# Nanobody replacements against a nematode BPM/SPOP BACK domain-containing protein

The target was a BPM/SPOP BACK domain-containing protein from Nematoda, possibly a single domain of it: MCEQALCLNLTNENACETLILADLHSAEQLKHQAIDYINVHANEIMESDGWGCLVRDHPPLLAEVFRALATQQTPPIIMSHPPRKRLKHL

The starting nanobody, numbered sequentially rather than by an antibody scheme: EVQLVESGGGLVQPGGSLRLSCAASGRTFSTYGMGWFRQAPGKGRELVASISSSGEKTYYPDSVEGRFTISRDNAKRMVYLQMNSLRAEDTAVYYCAALELLPTYISYPYWGQGTQVTVSS

Backbone model:
């Protein structure tokens, strides 16, 4: 018996797993939200079991997380790099 | 609008194997991603395997990686969980669930009744 549908909101404990599931099931908006969440809470999330799984079994997704972080921390670029995507250009 | 019925649970010794089955009814089974969850005594539910609607992509948390294998047969409307090298900590009620993809979160609106797996000497 299920009391109600399970809805998984992002937390430090589930963010990496949520990213993996969002990618696996093609939930693009959730995927981007999970990436942003991970980069905001990276210190805590690197202690999670999901982080280990992400690193070992999902290197392309880890690369996407790292790329998003690097783009967010790159100083404003006038010329030599492409502009940041939509998140920063708001 | 998907009904799910699990089977295959039981008592097994450590190191043993079990195969769980989940029979689905409903016309749109092949459009759902599927997952297996378990709930051990005194713990919340945890995802132990997920599979895409096509069956091409799978996910396992570290606690079961290498020991559990999820598969599906869309023609027969079945989802399976092969559990090998079972340990006492795998003792739980196992649930099959269908997922719906929402823009901002993952929802699991459809669940089976659960099947008990007990790993004991």
């Amino acid at each position: 018996m299920c009391e109600q549908a399970l809805c998984l909101n992002l937390t430090n404990e589930n963010a990496c797993e949520t990213l993996i599931l969002a990618d696996l099931h093609s939930a693009e908006q959730l995927k981007h939200q999970a990436i942003d969440y991970i980069n905001v809470h990276a210190n805590e999330i690197m202690e999670s079991d999901g982080w280990g799984c992400l690193v070992r079994d999902h290197p392309p997704l880890l690369a996407e997380v790292f790329r998003a972080l690097a783009t967010q921390q790159t100083p404003p670029i006038i010329m030599s790099h492409p502009p940041r995507k939509r998140l920063k250009h708001l | 609008e998907v009904q799910l019925v699990e089977s295959g649970g039981g008592l097994v010794q450590p190191g043993g194997s079990l195969r769980l089955s989940c029979a689905a009814s409903g016309r749109t089974f092949s459009t759902y991603g599927m997952g297996w969850f378990r709930q051990a005594p005194g713990k919340g539910r945890e995802l132990v395997a997920s599979i895409s609607s096509s069956g091409e992509k799978t996910y396992y948390p570290d606690s079961v990686e290498g020991r559990f294998t999820i598969s599906r047969d869309n023609a027969k409307r079945m989802v399976y969980l092969q559990m090998n090298s079972l340990r006492a900590e795998d003792t739980a009620v196992y649930y099959c669930a269908a997922l719906e993809l929402l823009p901002t979160y993952i929802s699991y609106p459809y669940w089976g009744q659960g099947t008990q797996v007990t790993v004991s000497s």

All structures and outcomes here are computed predictions, and none was verified by measurement.

## Y108V and P109D

In the binder's CDR3, Tyr108 lay against target Leu6 and shared a backbone hydrogen bond with it, while Pro109 grazed target Ala5. For binding the target, these replacements presumably made the nanobody inferior to the parent sequence. The mutant could not be placed reliably, so contacts offered no explanation, and neither replacement was kept.

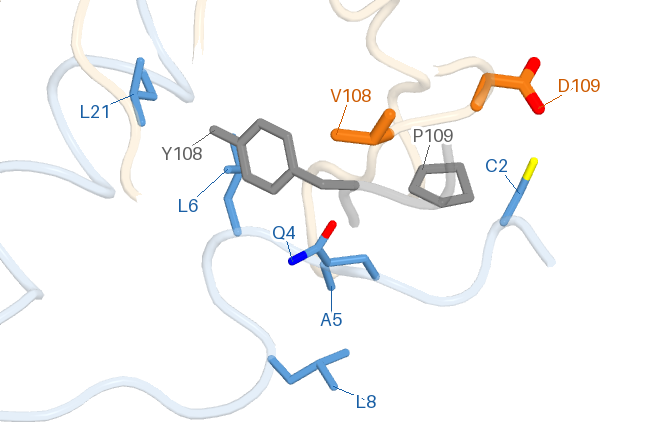
Y108V and P109D near target Leu6, Ala5 and Leu8, with old side chains gray, new ones orange and target residues blue. Each close-up shows one of several predicted models, with close polar atoms joined by dashes; the text counts only contacts that most of the models share.

## S52N

Ser52 in CDR2 only brushed target Leu24 and His25. Next to the parent sequence, the S52N mutant was predicted to bind better. Asn52 rested against Leu24, suggesting that the slightly longer side chain closed a small gap. This mutant became the parent sequence.

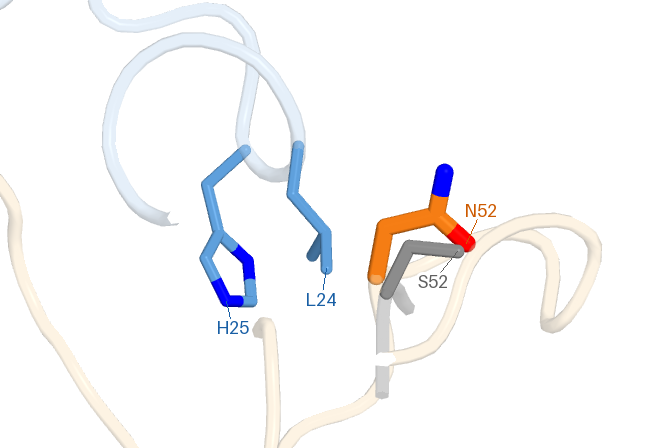
S52N beside target Leu24 and His25.

## K57W and Y59G

In CDR2, Lys57 leaned on target Leu24, while Tyr59 hydrogen-bonded to target Glu17 and covered Glu17, Ile20 and Leu21. The prediction for this pair was greatly impaired binding, and it was dropped. No dependable binding arrangement emerged. Removing the tyrosine ring plausibly cost a broad contact, although the bulky tryptophan may also have contributed.

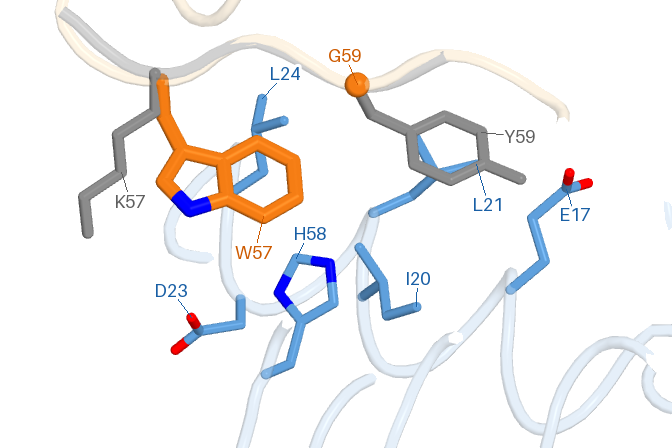
K57W and Y59G overlaid on the parent pose, near target Glu17, Ile20, Leu21 and Leu24.

## I51N, Y105V, Y108I and P109M

Binder Tyr105 contacted target Cys7, and Tyr108 held target Leu6 through packing and a backbone hydrogen bond. Binder Ile51 skimmed target Leu24 and His25, as Pro109 did Ala5. Modeled together, the replacements appeared to impair binding severely and were discarded. The complex was too uncertain to interpret, though trading two aromatic rings for smaller, branched side chains may have removed useful surface.

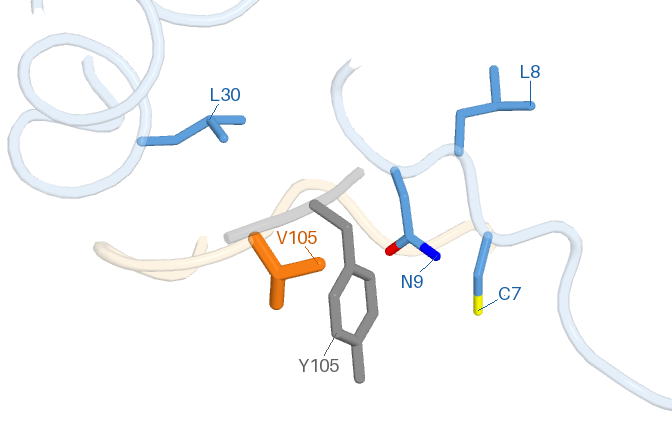
Y105V overlaid on the parent pose, with target Cys7, Leu8, Asn9 and Leu30.

## P103F

Pro103 in CDR3 sat against target Gln29. P103F made the nanobody bind worse in the prediction, so proline stayed. Phenylalanine reached both Gln29 and Gln33, but the backbone hydrogen bond between binder Tyr108 and target Leu6 disappeared. Proline restricts backbone rotation and may have held the loop in a shape that supported this more distant bond.

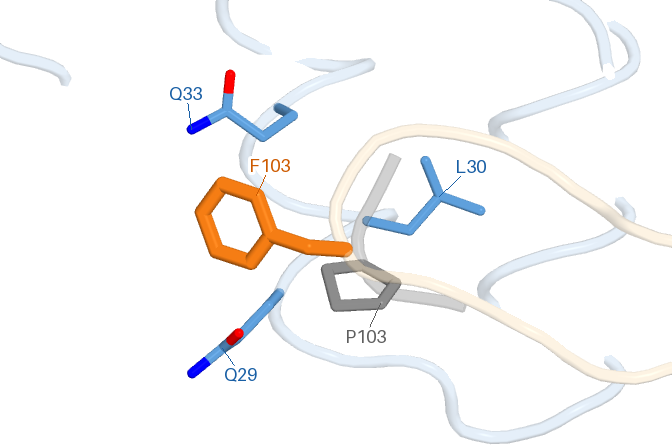
P103F beside target Gln29, Leu30 and Gln33.

## E56D, K57R, T58S and L101F

In CDR2, Glu56 had no lasting target contact, Lys57 rested on target Leu24, and Thr58 just reached it. Leu101 in CDR3 touched target His25 and Ala27. In terms of predicted binding, this mutant was superior to the parent sequence, and all four replacements were carried forward.

Arg57 kept the Leu24 contact and added a salt bridge to target Asp23 and a hydrogen bond to its backbone, a double role that suits the guanidinium group. Phe101 extended to target Leu21 and Leu30, and binder Tyr108 gained target Leu8. This mutant alone could not show which gain mattered.

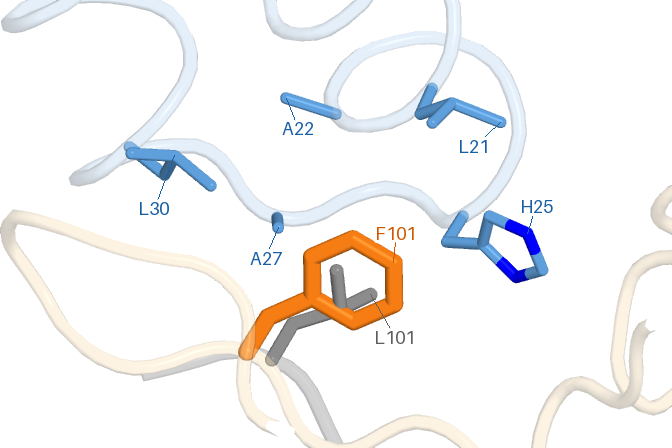
L101F among target Leu21, Ala22, His25, Ala27 and Leu30.

## M34L

Met34 in CDR1 made only glancing contact with target His25. Compared with the parent sequence, the M34L mutant was expected to bind equally well. Leucine was just as peripheral, which probably explained why this conservative swap mattered so little. Methionine was retained.

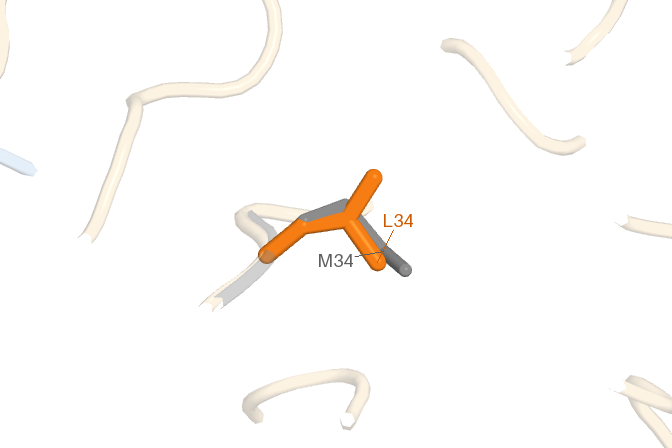
M34L, with no target residue near enough to be drawn.

## Y59R

Binder Tyr59 lay across target Glu17, Ile20 and Leu21, with a hydrogen bond to Glu17. The model returned impaired binding for Y59R, which was not kept.

The nanobody shifted, and Arg59 met target Asp23 and Leu24, forming a salt bridge with Asp23 but approaching the like charge of target Lys31. Binder Leu47 moved off target Leu21 onto Leu24 and His25, Ser50 traded its hydrogen bond to His25 for one to the Leu24 backbone, and Asn52 lost Leu24. The new salt bridge apparently could not make up for the arrangement that tyrosine had supported.

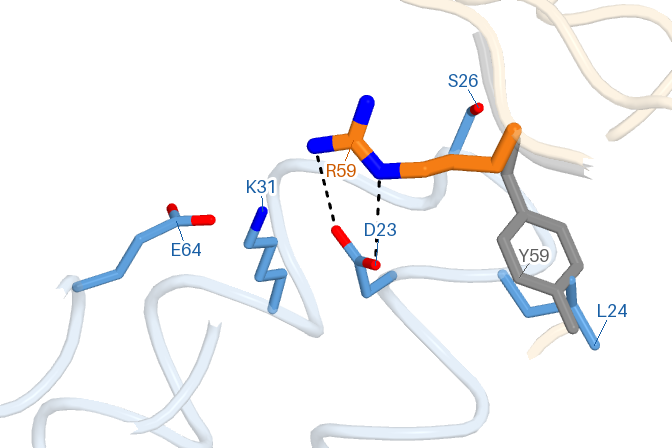
Y59R with the old binder overlaid on the new pose, near target Asp23, Leu24 and Lys31.

## F101L

This reversion removed the binder ring that touched target Leu21, His25, Ala27 and Leu30. When modeled, it appeared to leave binding essentially unaffected. Leu101 kept only His25 and Ala27, and binder Tyr108 lost target Leu8. The ring's extra contacts thus seemed dispensable, pointing to the CDR2 replacements, most plausibly K57R, as the source of the earlier gain. Phe101 remained in the parent sequence.

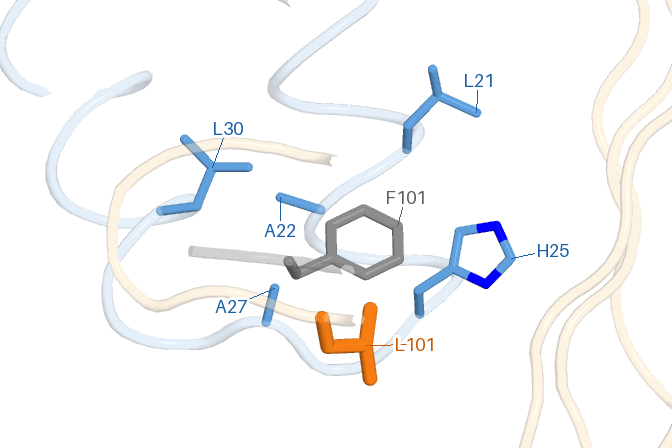
F101L among target Leu21, Ala22, His25, Ala27 and Leu30.

## I106M

Ile106 in CDR3 shared a backbone hydrogen bond with target Leu8 and nestled against Thr18, Leu21 and Leu30. With I106M, the nanobody was predicted to bind about the same. Methionine preserved the bond and both leucine contacts, exchanging Thr18 for packing against Leu8. Another hydrophobic side chain of similar size seemed acceptable here, but isoleucine stayed.

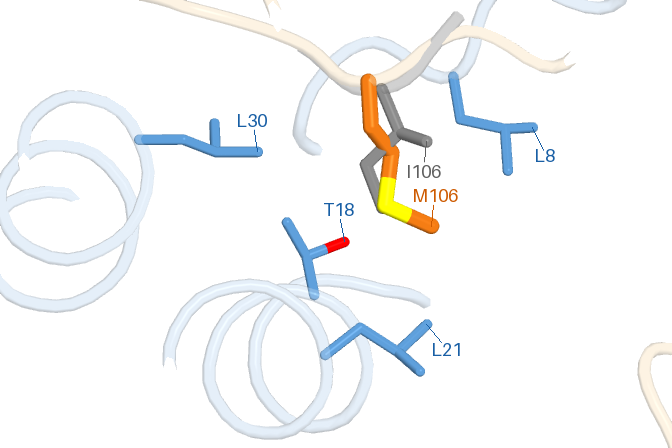
I106M among target Leu8, Thr18, Leu21 and Leu30.

## L99W and I106G

Binder Leu99 touched target His25, while Ile106 bonded to the backbone of target Leu8 and contacted Thr18, Leu21 and Leu30. As a binder, this mutant was presumably inferior to the parent sequence, and it was set aside.

Trp99 added target Leu6, but Gly106 retained only faint contacts. Binder Phe101 also lost target Leu21 and Leu30, and Pro103 lost Gln29. Glycine may have hollowed out and loosened the loop, or tryptophan may have displaced it.

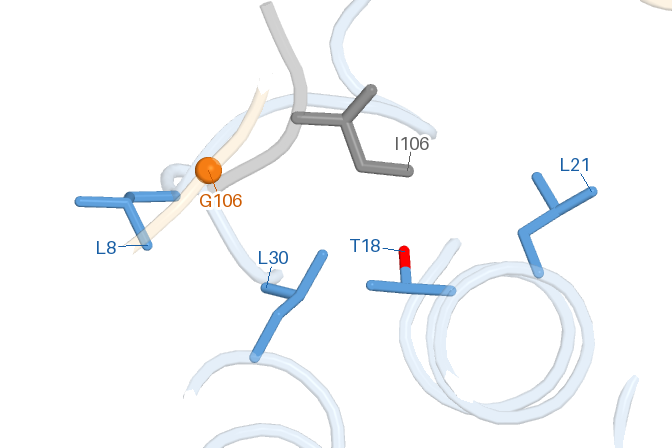
I106G with target Leu8, Thr18, Leu21 and Leu30.

## S50M and T104L

Ser50 in CDR2 hydrogen-bonded to target His25, and Thr104 in CDR3 touched target Gln33. Beside the parent sequence, this mutant was computed to bind far worse and was not adopted.

Met50 lay against target Leu21 and His25 without the hydrogen bond, while Leu104 still met Gln33. Binder Phe101 gained target Ala22, and Tyr108 lost Leu8. Depriving His25 of a polar partner was a plausible cause, but neither replacement was tried alone.

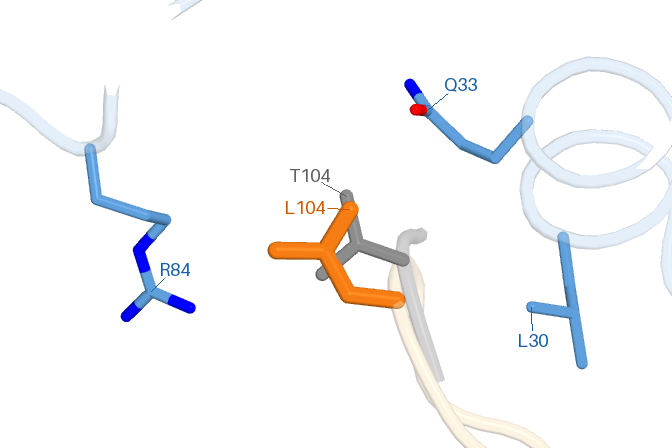
T104L near target Leu30, Gln33 and Arg84.

## R57Y and Y59Q

Binder Arg57 held target Asp23 by a salt bridge and a hydrogen bond and touched Leu24, while Tyr59 engaged target Glu17, Ile20 and Leu21. The computed result was severely impaired binding, leaving the parent sequence unchanged. No trustworthy placement was found. Tyrosine lacks arginine's charge and glutamine lacks tyrosine's flat ring, so two holds on the same helix may have weakened together.

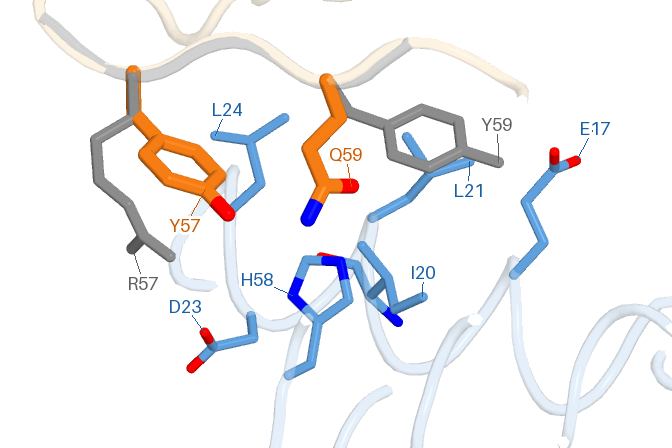
R57Y and Y59Q overlaid on the parent pose, near target Glu17, Ile20, Leu21, Asp23 and Leu24.

## Y108K

Binder Tyr108 lay against target Leu6 and Leu8, with a backbone hydrogen bond to Leu6. Modeled on its own, Y108K appeared to weaken binding greatly and was rejected.

Lys108 found no stable contact, and the nanobody shifted. Binder Tyr105 lost target Asn9, while Ile106 lost both Leu30 and its backbone bond to Leu8. A charged side chain probably suited these leucines poorly, and the ring may have been steadying the backbone pairing along the target strand.

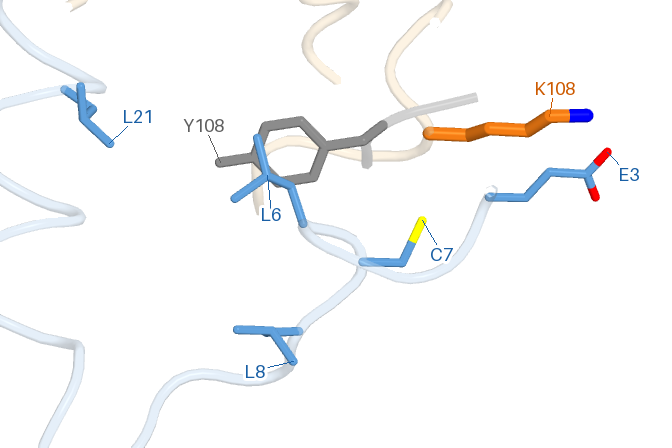
Y108K near target Glu3, Leu6, Cys7, Leu8 and Leu21.

## L99I and L102R

In CDR3, Leu99 rested against target His25, and Leu102 only grazed target Leu30. Together, the replacements were predicted to make the nanobody bind better, and both entered the parent sequence. Ile99 now scarcely reached His25, and Arg102 stayed marginal to Leu30, so the contacts did not explain the gain. An effect on loop shape or solvent exposure was possible.

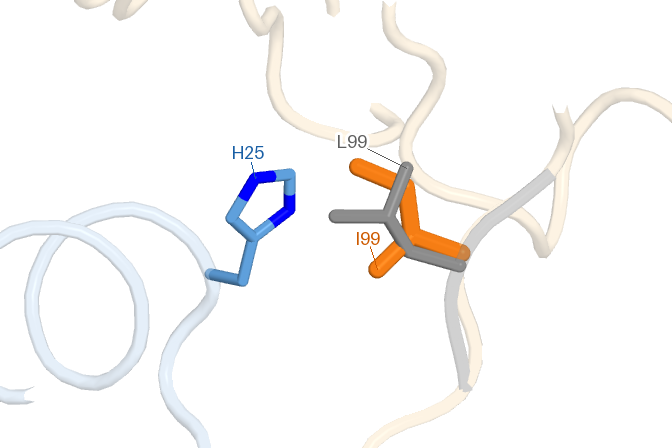
L99I beside target His25.

## R57K, R102S, Y105I and Y108I

Binder Arg57 engaged target Asp23 and Leu24, and Arg102 brushed Leu30. Along the target strand, binder Tyr105 touched Cys7 and neighboring Asn9, while Tyr108 held Leu6 and Leu8. In expected binding, the mutant was far inferior to the parent sequence and was dropped.

Lys57 kept only Leu24, and Ser102 remained peripheral. Ile105 touched Cys7 and Leu8, and Ile108 met Leu6 without the backbone bond. Binder Asn52 and Thr104 lost target His25 and Gln33, respectively. Losses at both Asp23 and the strand probably added up.

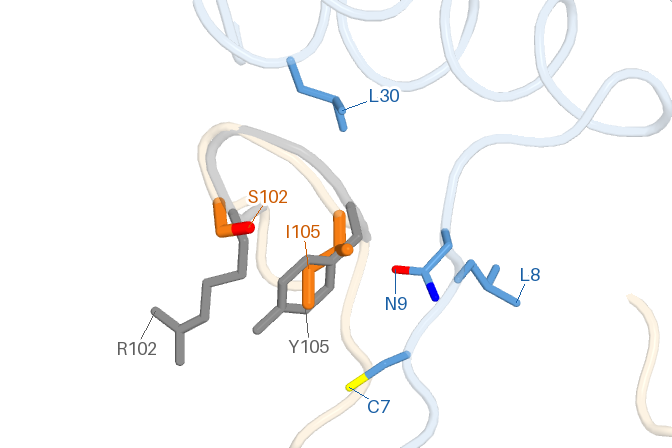
Y105I and R102S near target Cys7, Leu8, Asn9 and Leu30.

## G33A, R57K, I99F and P103A

Binder Gly33 and Ile99 skimmed target His25, and Arg57 held Asp23 and Leu24. Binder Pro103 touched target Gln29 and shared a backbone hydrogen bond with Leu30. Relative to the parent sequence, this mutant was predicted to bind far worse and was not kept.

Ala33 and Ala103 preserved the old contacts, but Lys57 lost Asp23. Phe99 reached target Leu21, and binder Leu47 gained Glu17. Meanwhile, binder Ser50 lost its hydrogen bond to His25, Asn52 its packing there, and Phe101 its Leu30 contact. Crowding around His25 may have compounded the missing salt bridge.

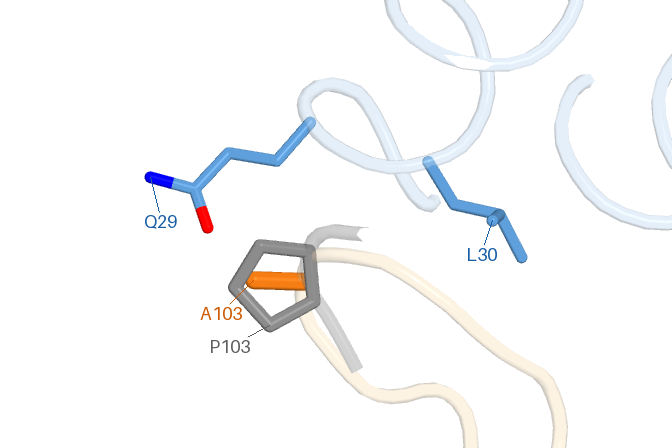
P103A beside target Gln29 and Leu30.

## F101Y and T104L

Binder Phe101 sat among target Leu21, Ala22, His25, Ala27 and Leu30, while Thr104 touched Gln33. The model indicated greatly impaired binding, and the pair was discarded.

Tyr101 kept only His25, and Leu104 moved to target Gln29. Binder Ile99 gained packing against His25 as Asn52 lost it, Tyr105 lost Asn9, and Ile106 lost its backbone bond to Leu8. The added hydroxyl may have fitted badly in a largely nonpolar site, but T104L appeared in both this and another strongly disfavored mutant and could equally have been responsible.

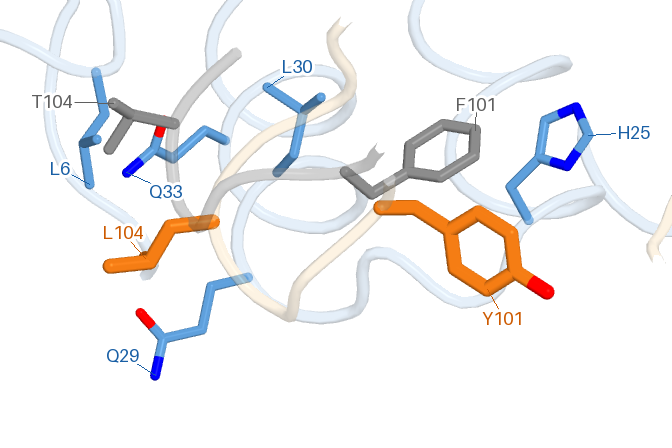
F101Y and T104L with the old binder overlaid on the new pose, near target His25, Gln29, Leu30 and Gln33.

## The resulting design and what the predictions favored

The best design carried S52N, E56D, K57R, T58S, L99I, L101F and L102R. It had a confidently modeled interface and was predicted to bind far better than the starting nanobody.

Its sequence was: EVQLVESGGGLVQPGGSLRLSCAASGRTFSTYGMGWFRQAPGKGRELVASINSSGDRSYYPDSVEGRFTISRDNAKRMVYLQMNSLRAEDTAVYYCAAIEFRPTYISYPYWGQGTQVTVSS

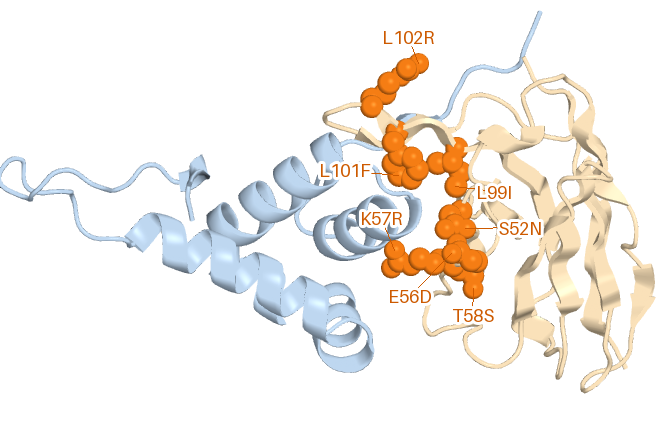
The final complex, with the target pale blue, the binder pale orange and side chains that differ from the start as orange spheres.

Against the target helix from Glu17 to His25, the predictions favored binder Tyr59 for combined packing and hydrogen bonding, and Asn52 for reaching target Leu24. They also appeared to favor Arg57 opposite target Asp23 and a small, polar Ser50 beside His25, although those positions changed only in combination with others.

Along the target strand, they favored a CDR3 whose backbone paired with target Leu6 and Leu8, supported by aromatic Tyr108 and a hydrophobic isoleucine or methionine at 106. Binder position 101 accepted leucine or phenylalanine, and 103 did better with proline than phenylalanine. Ile99 with Arg102 helped for reasons the contacts left open.

The clearest things to avoid were a positive charge in place of binder Tyr59 or Tyr108 and a bulky ring at 103. Glycine at 106, aromatics at 99, methionine at 50, tyrosine at 101 and leucine at 104 were suspect only as parts of combinations. Across the mutants, new side-chain contacts did not compensate in the predictions when backbone pairing with the target strand was lost.